Client: A lysine sits where a glycine-rich stretch of my target gives way to helix, facing an acidic minibinder. The target is the sensor of an ECF-type sigma factor from a Chitinophagaceae bacterium.

Target: MKRVLFFTIFAVLAHFVNAQGGGRGAKKGERIQALKVAYMTHVLKLTPTEAQTFWPIYNTYFEETKKARVNNKEDELKYQEEALNIKKKYKPEFKKVLNDDNRVNLVFKAERDFLTELQKEVKKRIQQKQKANSSLEALE

Starting binder: DDDDDDDDEERLERIRRLIKKLRTNLDEIFDKMQNNPDDPEIAEDLEDLIDDIEEVAELVVDIKNQNGGDAPDTEELMEILLELMEEAIILM

Computed backbone of the complex, before any changes:
């Protein structure tokens, strides 16, 4: 289910962006974020009310995490320590919205799963291009 | 001087220059994030970087396919490109 959801959403967003860049309200620079929002909203089963409150909190949490990555570009252990502390800082904020420790834990699992699925999809696109380049044109 | 070896080496050197440019682009994105994390160009730059990495990866694949999969420098270059891709994806 998660892989089918990711594939379907990713294919639609990639198709519209590649065709004209920013099809159905997904502007350039918003396509991967839109995919992340759709994926995590579905996996977490966010109600519309929960989503309106969750996403601003998640976005603030993620901006702090990106800042930690940038500030510790050359110190992996320091980054991992800060990233964990940021997760601990936001855990109660996510719980205020989700009211369930299992759903709060799923926030961090869904985030990790999204990155894994995105990386797999990029590798798959490269492999599909390889098959196209070795097409019947070489045989003619 | 073998013509086939010279062509492959020139193509590999072009790819190395492109990878250096991709690394420079990622470093510039890090600088933007550090100086102005709310800059809307950051997300656009990251998506452009991912697209550019995919294009360069296709060039590496082309060389590998034309040499029957026995071009050892191509595996190293692909590993570098995939690491750059992961660094960009993490920031999204």
């Amino acid at each position: 289910m998660k892989r089918v959801l990711f594939f379907t959403i990713f294919a639609v967003l990639a198709h519209f962006v590649n065709a004209q860049g920013g099809g159905r309200g997904a502007k350039k620079g918003e396509r991967i974020q839109a995919l992340k929002v759709a994926y995590m909203t579905h996996v977490l089963k966010l109600t519309p009310t929960e989503a309106q409150t969750f996403w601003p909190i998640y976005n603030t949490y993620f901006e702090e995490t990106k800042k930690a990555r940038v500030n510790n570009k050359e110190d992996e252990l320091k980054y991992q320590e800060e990233a964990l502390n940021i997760k601990k800082k936001y855990k109660p904020e996510f719980k205020k919205v989700l009211n369930d420790d299992n759903r709060v834990n799923l926030v961090f699992k869904a985030e990790r799963d999204f990155l894994t699925e995105l990386q797999k999809e990029v590798k798959k696109r490269i492999q599909q291009k390889q098959k196209a380049n070795s097409s019947l044109e070489a045989l003619e | 001087d073998d013509d086939d070896d010279d062509d492959d080496e020139e193509r590999l050197e072009r790819i190395r220059r492109l990878i250096k440019k991709l690394r420079t682009n990622l470093d510039e994105i890090f600088d933007k994030m550090q100086n102005n994390p709310d800059d809307p160009e950051i997300a656009e730059d990251l998506e452009d970087l991912i697209d550019d990495i995919e294009e360069v990866a296709e060039l590496v694949v082309d060389i590998k396919n034309q040499n029957g999969g026995d071009a050892p420098d191509t595996e190293e270059l692909m590993e570098i490109l995939l690491e750059l891709m992961e660094e960009a994806i993490i920031l999204m």

Consultant: That is the target's Lys28. Every structure and binding outcome we discuss is computed, not measured.

Client: Do T24K/E58V make the binder–target association less stable?

Consultant: No, predicted association becomes more stable. The binder's Glu58 touches only the target's Lys129, whereas Val58 also reaches Ile126 and Gln130, plausibly adding nonpolar contact. Binder Glu54 gains contact with Ile126 and a salt bridge to Lys129. Position 24 has no steady contact either way. Both changes enter the baseline.

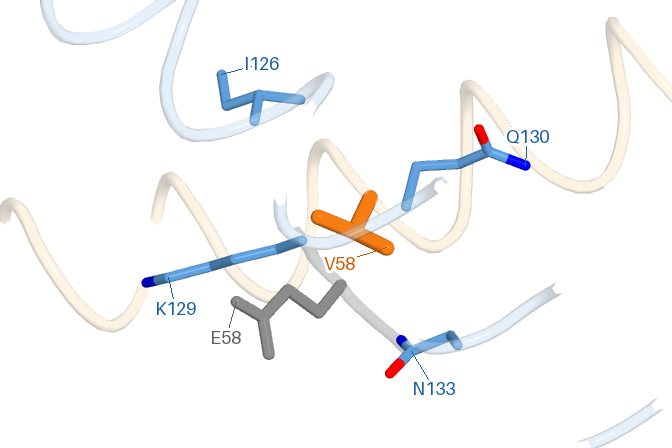
E58V by Ile126, Lys129 and Gln130, with the old side chain gray, the new orange and target residues blue. Here and below, any dashes link polar atoms that lie close in one sampled model; a bond that most other predictions lack is treated as absent in the text.

Client: Do F30M/Q34I/E47D/L91R push affinity up or down?

Consultant: Far down, in the prediction, with no reliable placement of the binder. In the baseline, its Phe30, Gln34 and Leu91 rest around the target's Arg69 and Val70. Binder Glu47 hydrogen-bonds to the backbone of target Gly29, Arg31 and Ile32 and pairs with Arg31's charge. Any of the four changes could be responsible.

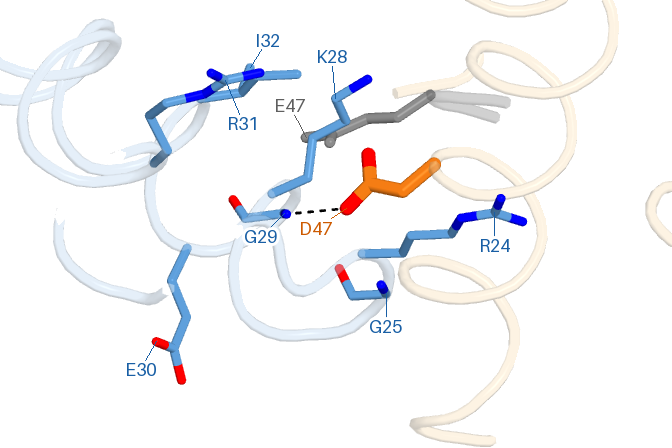
E47D beside the target's Gly29, Arg31 and Ile32.

Client: True or false: with Q34E/E47R/A57E/D62S, the binder falls below the baseline.

Consultant: True, it is predicted to bind far less well, and no dependable pose emerges. Arg47 would bring positive charge toward the target's Arg31, Glu57 puts charge where alanine meets target Ile126, and Ser62 replaces a hydrogen-bond partner of target Gln130.

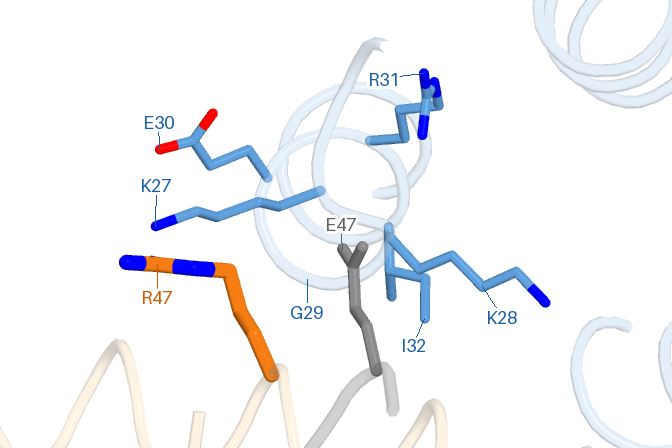
E47R near the target's Lys28, Gly29 and Arg31.

Client: Do A43V/E47R destabilize the association?

Consultant: Yes, greatly, and the predicted pose is again uncertain. Valine may crowd the target's Gly29, which Ala43 touches. Still, Arg47 recurs, so I suspect this basic stretch disfavors another positive charge.

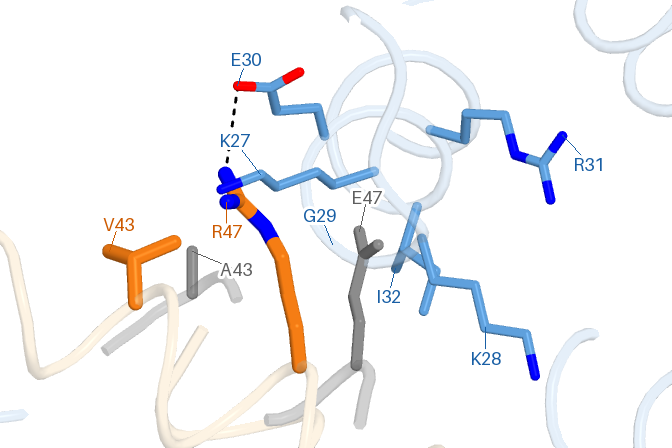
A43V/E47R by the target's Gly29, Arg31 and Ile32.

Client: Which way do Q34A/E44Q move affinity?

Consultant: Neither way, the predictions suggest. Gln44 lies against the target's Lys28 as glutamate does, while Ala34 nearly loses target Val70. Neither original side chain seems essential, and the baseline stands.

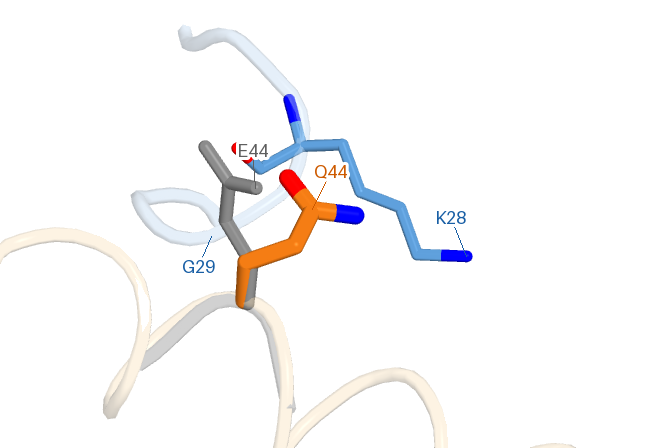
E44Q next to the target's Lys28 and Gly29.

Client: True or false: E44F/E47A bind less well than the baseline.

Consultant: True, predicted binding weakens. The binder shifts, with Phe44 moving to the target's Gly25 and Ala47 touching Gly25 and Lys28. Alanine cannot make Glu47's hydrogen bonds or salt bridge, and binder Asp48 loses its pairing with Lys28. New bonds to target Lys66 and Arg69 apparently don't compensate.

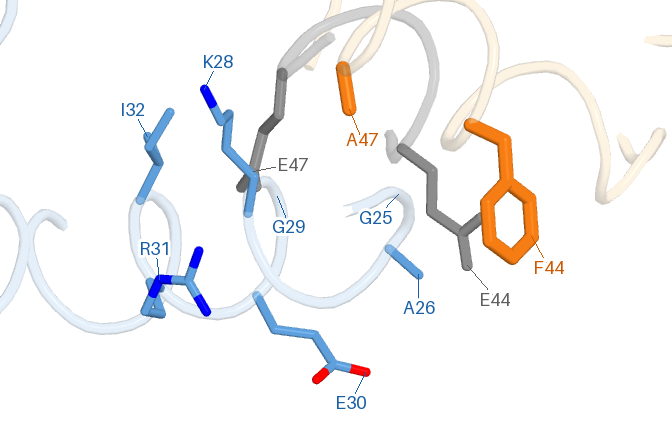
E44F/E47A by the target's Gly25, Lys28 and Arg31.

Client: Is the complex less stable with D48Y/E54H?

Consultant: Yes, far less in the prediction, which finds no convincing arrangement. Asp48 pairs with the target's Lys28, and Glu54 with its Arg125 and Lys129. Removing both acids probably costs much of the attraction to this positive surface.

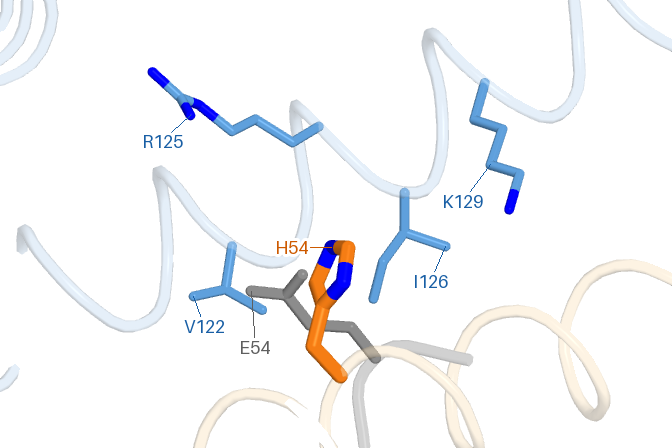
E54H facing the target's Val122, Arg125, Ile126 and Lys129.

Client: Your opinion on A57F/I89H: affinity up or down?

Consultant: Predicted affinity drops sharply, leaving no trustworthy pose. Phenylalanine may be too bulky where Ala57 meets the target's Ile126, and polar histidine may suit target Leu115 and Leu118 less than isoleucine does.

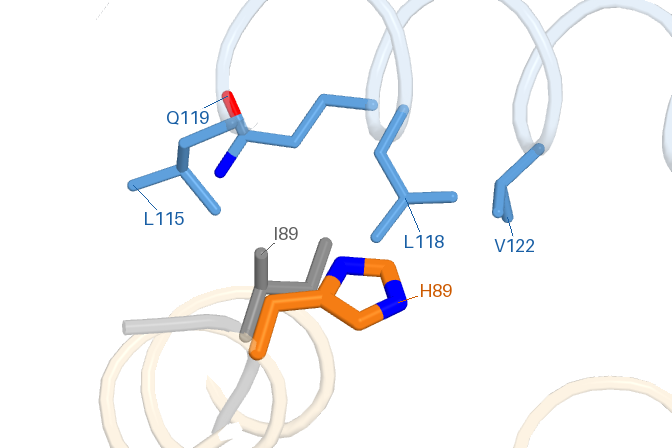
I89H by the target's Leu115 and Leu118.

Client: True or false: F30V/N65H no longer match the baseline.

Consultant: False, they are expected to bind about as well. Phe30 spans the target's Arg69, Val70 and Lys73, while valine keeps only Val70. His65 meets target Gln130 more fully than asparagine, and binder Gln34 gains a hydrogen bond to Val70's backbone. These may offset the loss. The baseline stays.

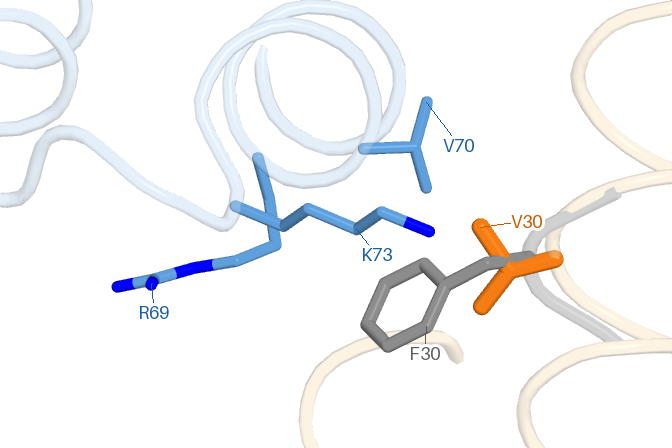
F30V against the target's Arg69, Val70 and Lys73.

Client: Do F30I/M33K loosen the association?

Consultant: Yes, computed stability falls. Ile30 loses the target's Arg69. Met33 lies against target Lys66 and Val70, whereas Lys33 pairs with target Glu63 but sits close to the like-charged Lys66. That looks a poor trade for nonpolar contact.

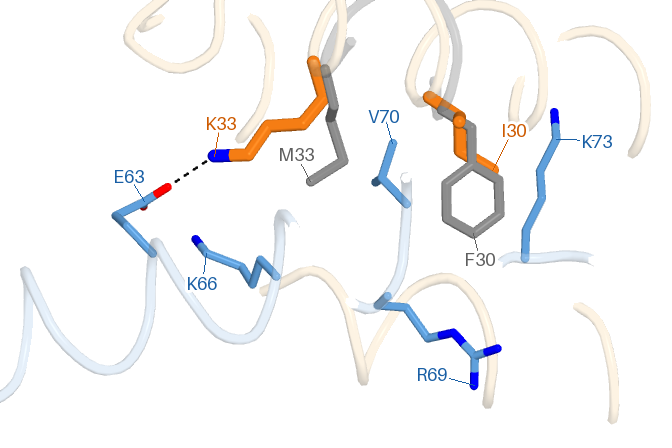
F30I/M33K by the target's Glu63, Lys66, Val70 and Lys73.

Client: And F30E/E54T, up or down?

Consultant: Down, as modelled. Glu30 loses the target's Arg69 but keeps Val70 and forms a salt bridge with Lys73. Thr54 gives up the bridges to target Arg125 and Lys129 and only grazes Val122 and Ile126. Both designs replacing Glu54 suffer, suggesting that its charge and reach matter.

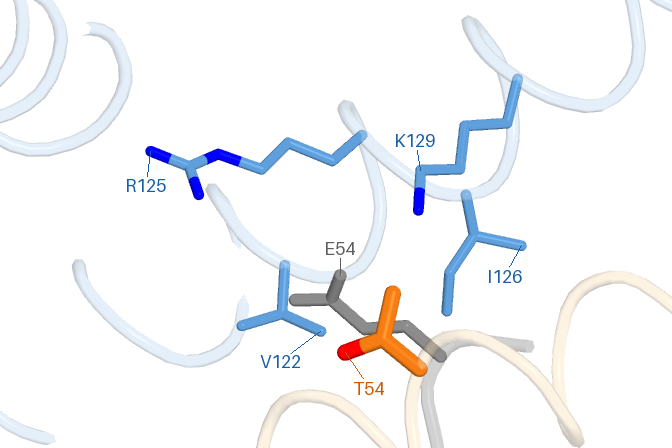
E54T near the target's Val122, Arg125, Ile126 and Lys129.

Client: True or false: F30Y/M33A bind less well than the baseline.

Consultant: True, according to the prediction. Tyr30 keeps the target's Val70 and Lys73 but loses Arg69. Ala33 loses target Lys66 and hardly reaches Val70, perhaps leaving a gap that methionine fills.

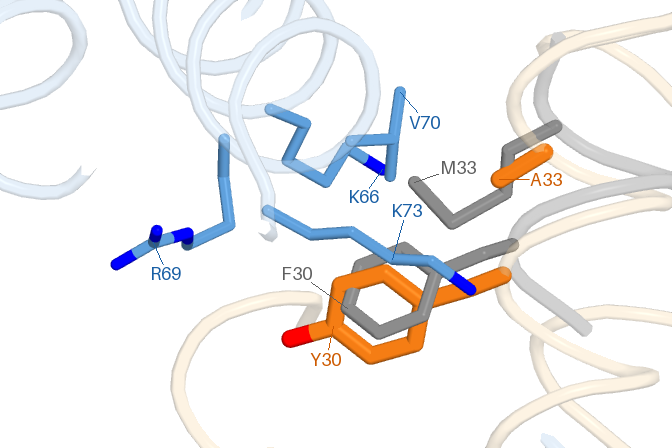
F30Y/M33A beside the target's Lys66, Arg69, Val70 and Lys73.

Client: Do F30Y/L82M make the association less stable?

Consultant: No, it is predicted to become more stable. Tyr30 covers the target's Arg69, Val70 and Lys73 like phenylalanine, and Met82 meets target Lys123 like leucine, so the contacts don't explain the gain. Tyrosine's presence here does point to Ala33 as the previous design's problem. This becomes the baseline.

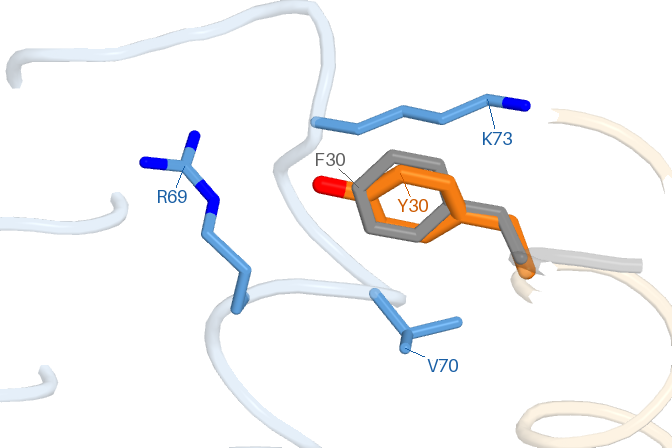
F30Y against the target's Arg69, Val70 and Lys73.

Client: Where do I50Q/A57G take affinity?

Consultant: Up, in the prediction. Ile50 only brushes the target's Val122, whereas Gln50 lies against its Lys28, possibly a better match for a polar side chain. Gly57 nearly lets go of target Ile126. Binder Asp51 gains a salt bridge to Lys28, and Glu47 moves from target Gly29 toward Lys27 and Lys28. Both changes carry forward.

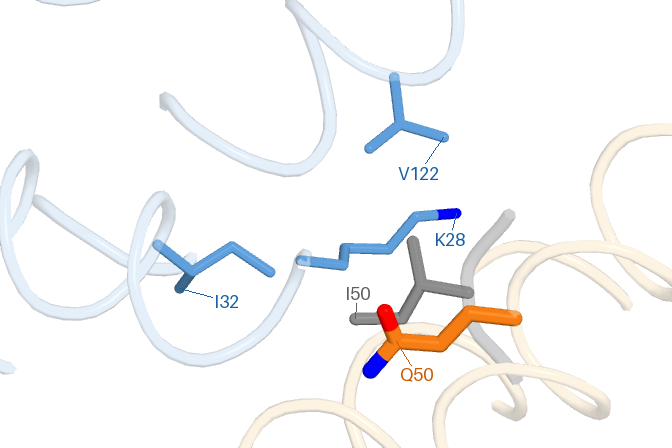
I50Q among the target's Lys28, Ile32 and Val122.

Client: True or false: E47D/M85L fall short of this baseline.

Consultant: False, predicted binding is about equal. Asp47 loses the target's Lys27 but keeps Lys28, and Leu85 touches target Val122 as methionine does. A shorter acid therefore seems tolerable at 47, at least in this background. The baseline is unchanged.

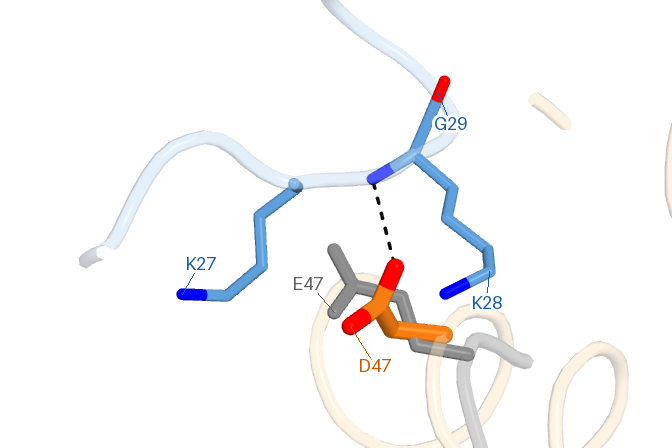
E47D near the target's Lys27, Lys28 and Gly29.

Client: Do M33L/Q34R/I89V/I90M reduce the complex's stability?

Consultant: No, modelled stability rises. Leu33 keeps the target's Val70, which Arg34 only skims, and Val89 retains target Ile32 and Leu118. Met90 reaches target Arg69 and Tyr79 where isoleucine meets Leu115, and binder Glu86 gains target Gln119. Methionine's flexible reach may help, though no change is isolated. All four join the baseline.

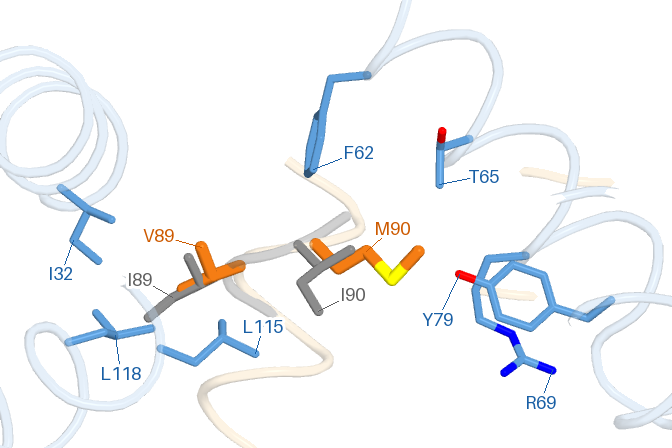
I89V/I90M among the target's Ile32, Arg69, Tyr79, Leu115 and Leu118.

Client: Do M85E/M90Y raise or lower affinity?

Consultant: They lower predicted affinity greatly, with no credible pose. Glu85 would put charge against the target's nonpolar Val122, and a rigid tyrosine may not fit where Met90 meets target Arg69 and Tyr79.

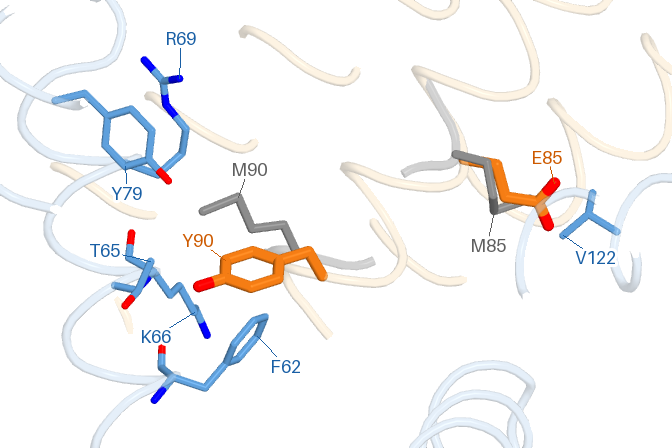
M85E/M90Y laid onto the earlier design's pose, near the target's Arg69, Tyr79 and Val122.

Client: Which design comes out best overall?

Consultant: The one combining T24K/F30Y/M33L/Q34R/I50Q/A57G/E58V/L82M/I89V/I90M. It is predicted to bind far better than the start, with a confidently modelled interface.

Final binder: DDDDDDDDEERLERIRRLIKKLRKNLDEIYDKLRNNPDDPEIAEDLEDLQDDIEEVGVLVVDIKNQNGGDAPDTEELMEILMELMEEAVMLM

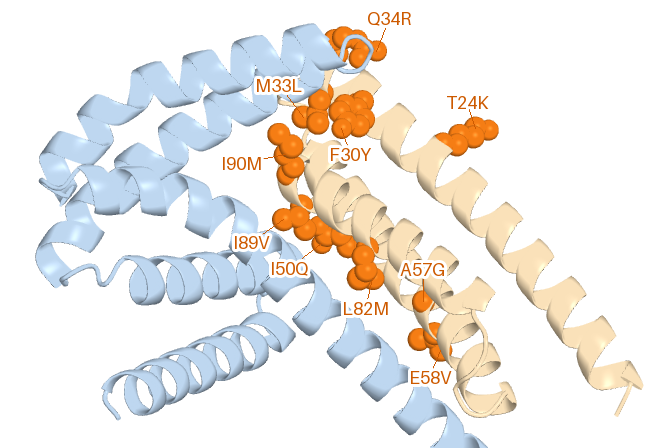
The final complex, target pale blue and binder pale orange, with side chains that differ from the start as orange spheres.

Client: So what does this target want?

Consultant: The predictions favor acids facing its basic residues: binder Glu44, Glu47 and Asp51 by target Lys27 and Lys28, and binder Glu54 bridging Lys28, Arg125 and Lys129. They also favor nonpolar contact: binder Tyr30 and a leucine or methionine at 33 over target Val70, Val58 along target Lys129 and Gln130, Met82 and Met85 at target Val122, Val89 at target Ile32 and Leu118, and Met90 at target Arg69 and Tyr79.

Since the changes come in groups, the cautions are inferences. The predictions argue against losing the acids at binder positions 47 and 54, and against lysine or alanine at 33, bulk or charge at 57, polar side chains at 85 and 89, and tyrosine at 90.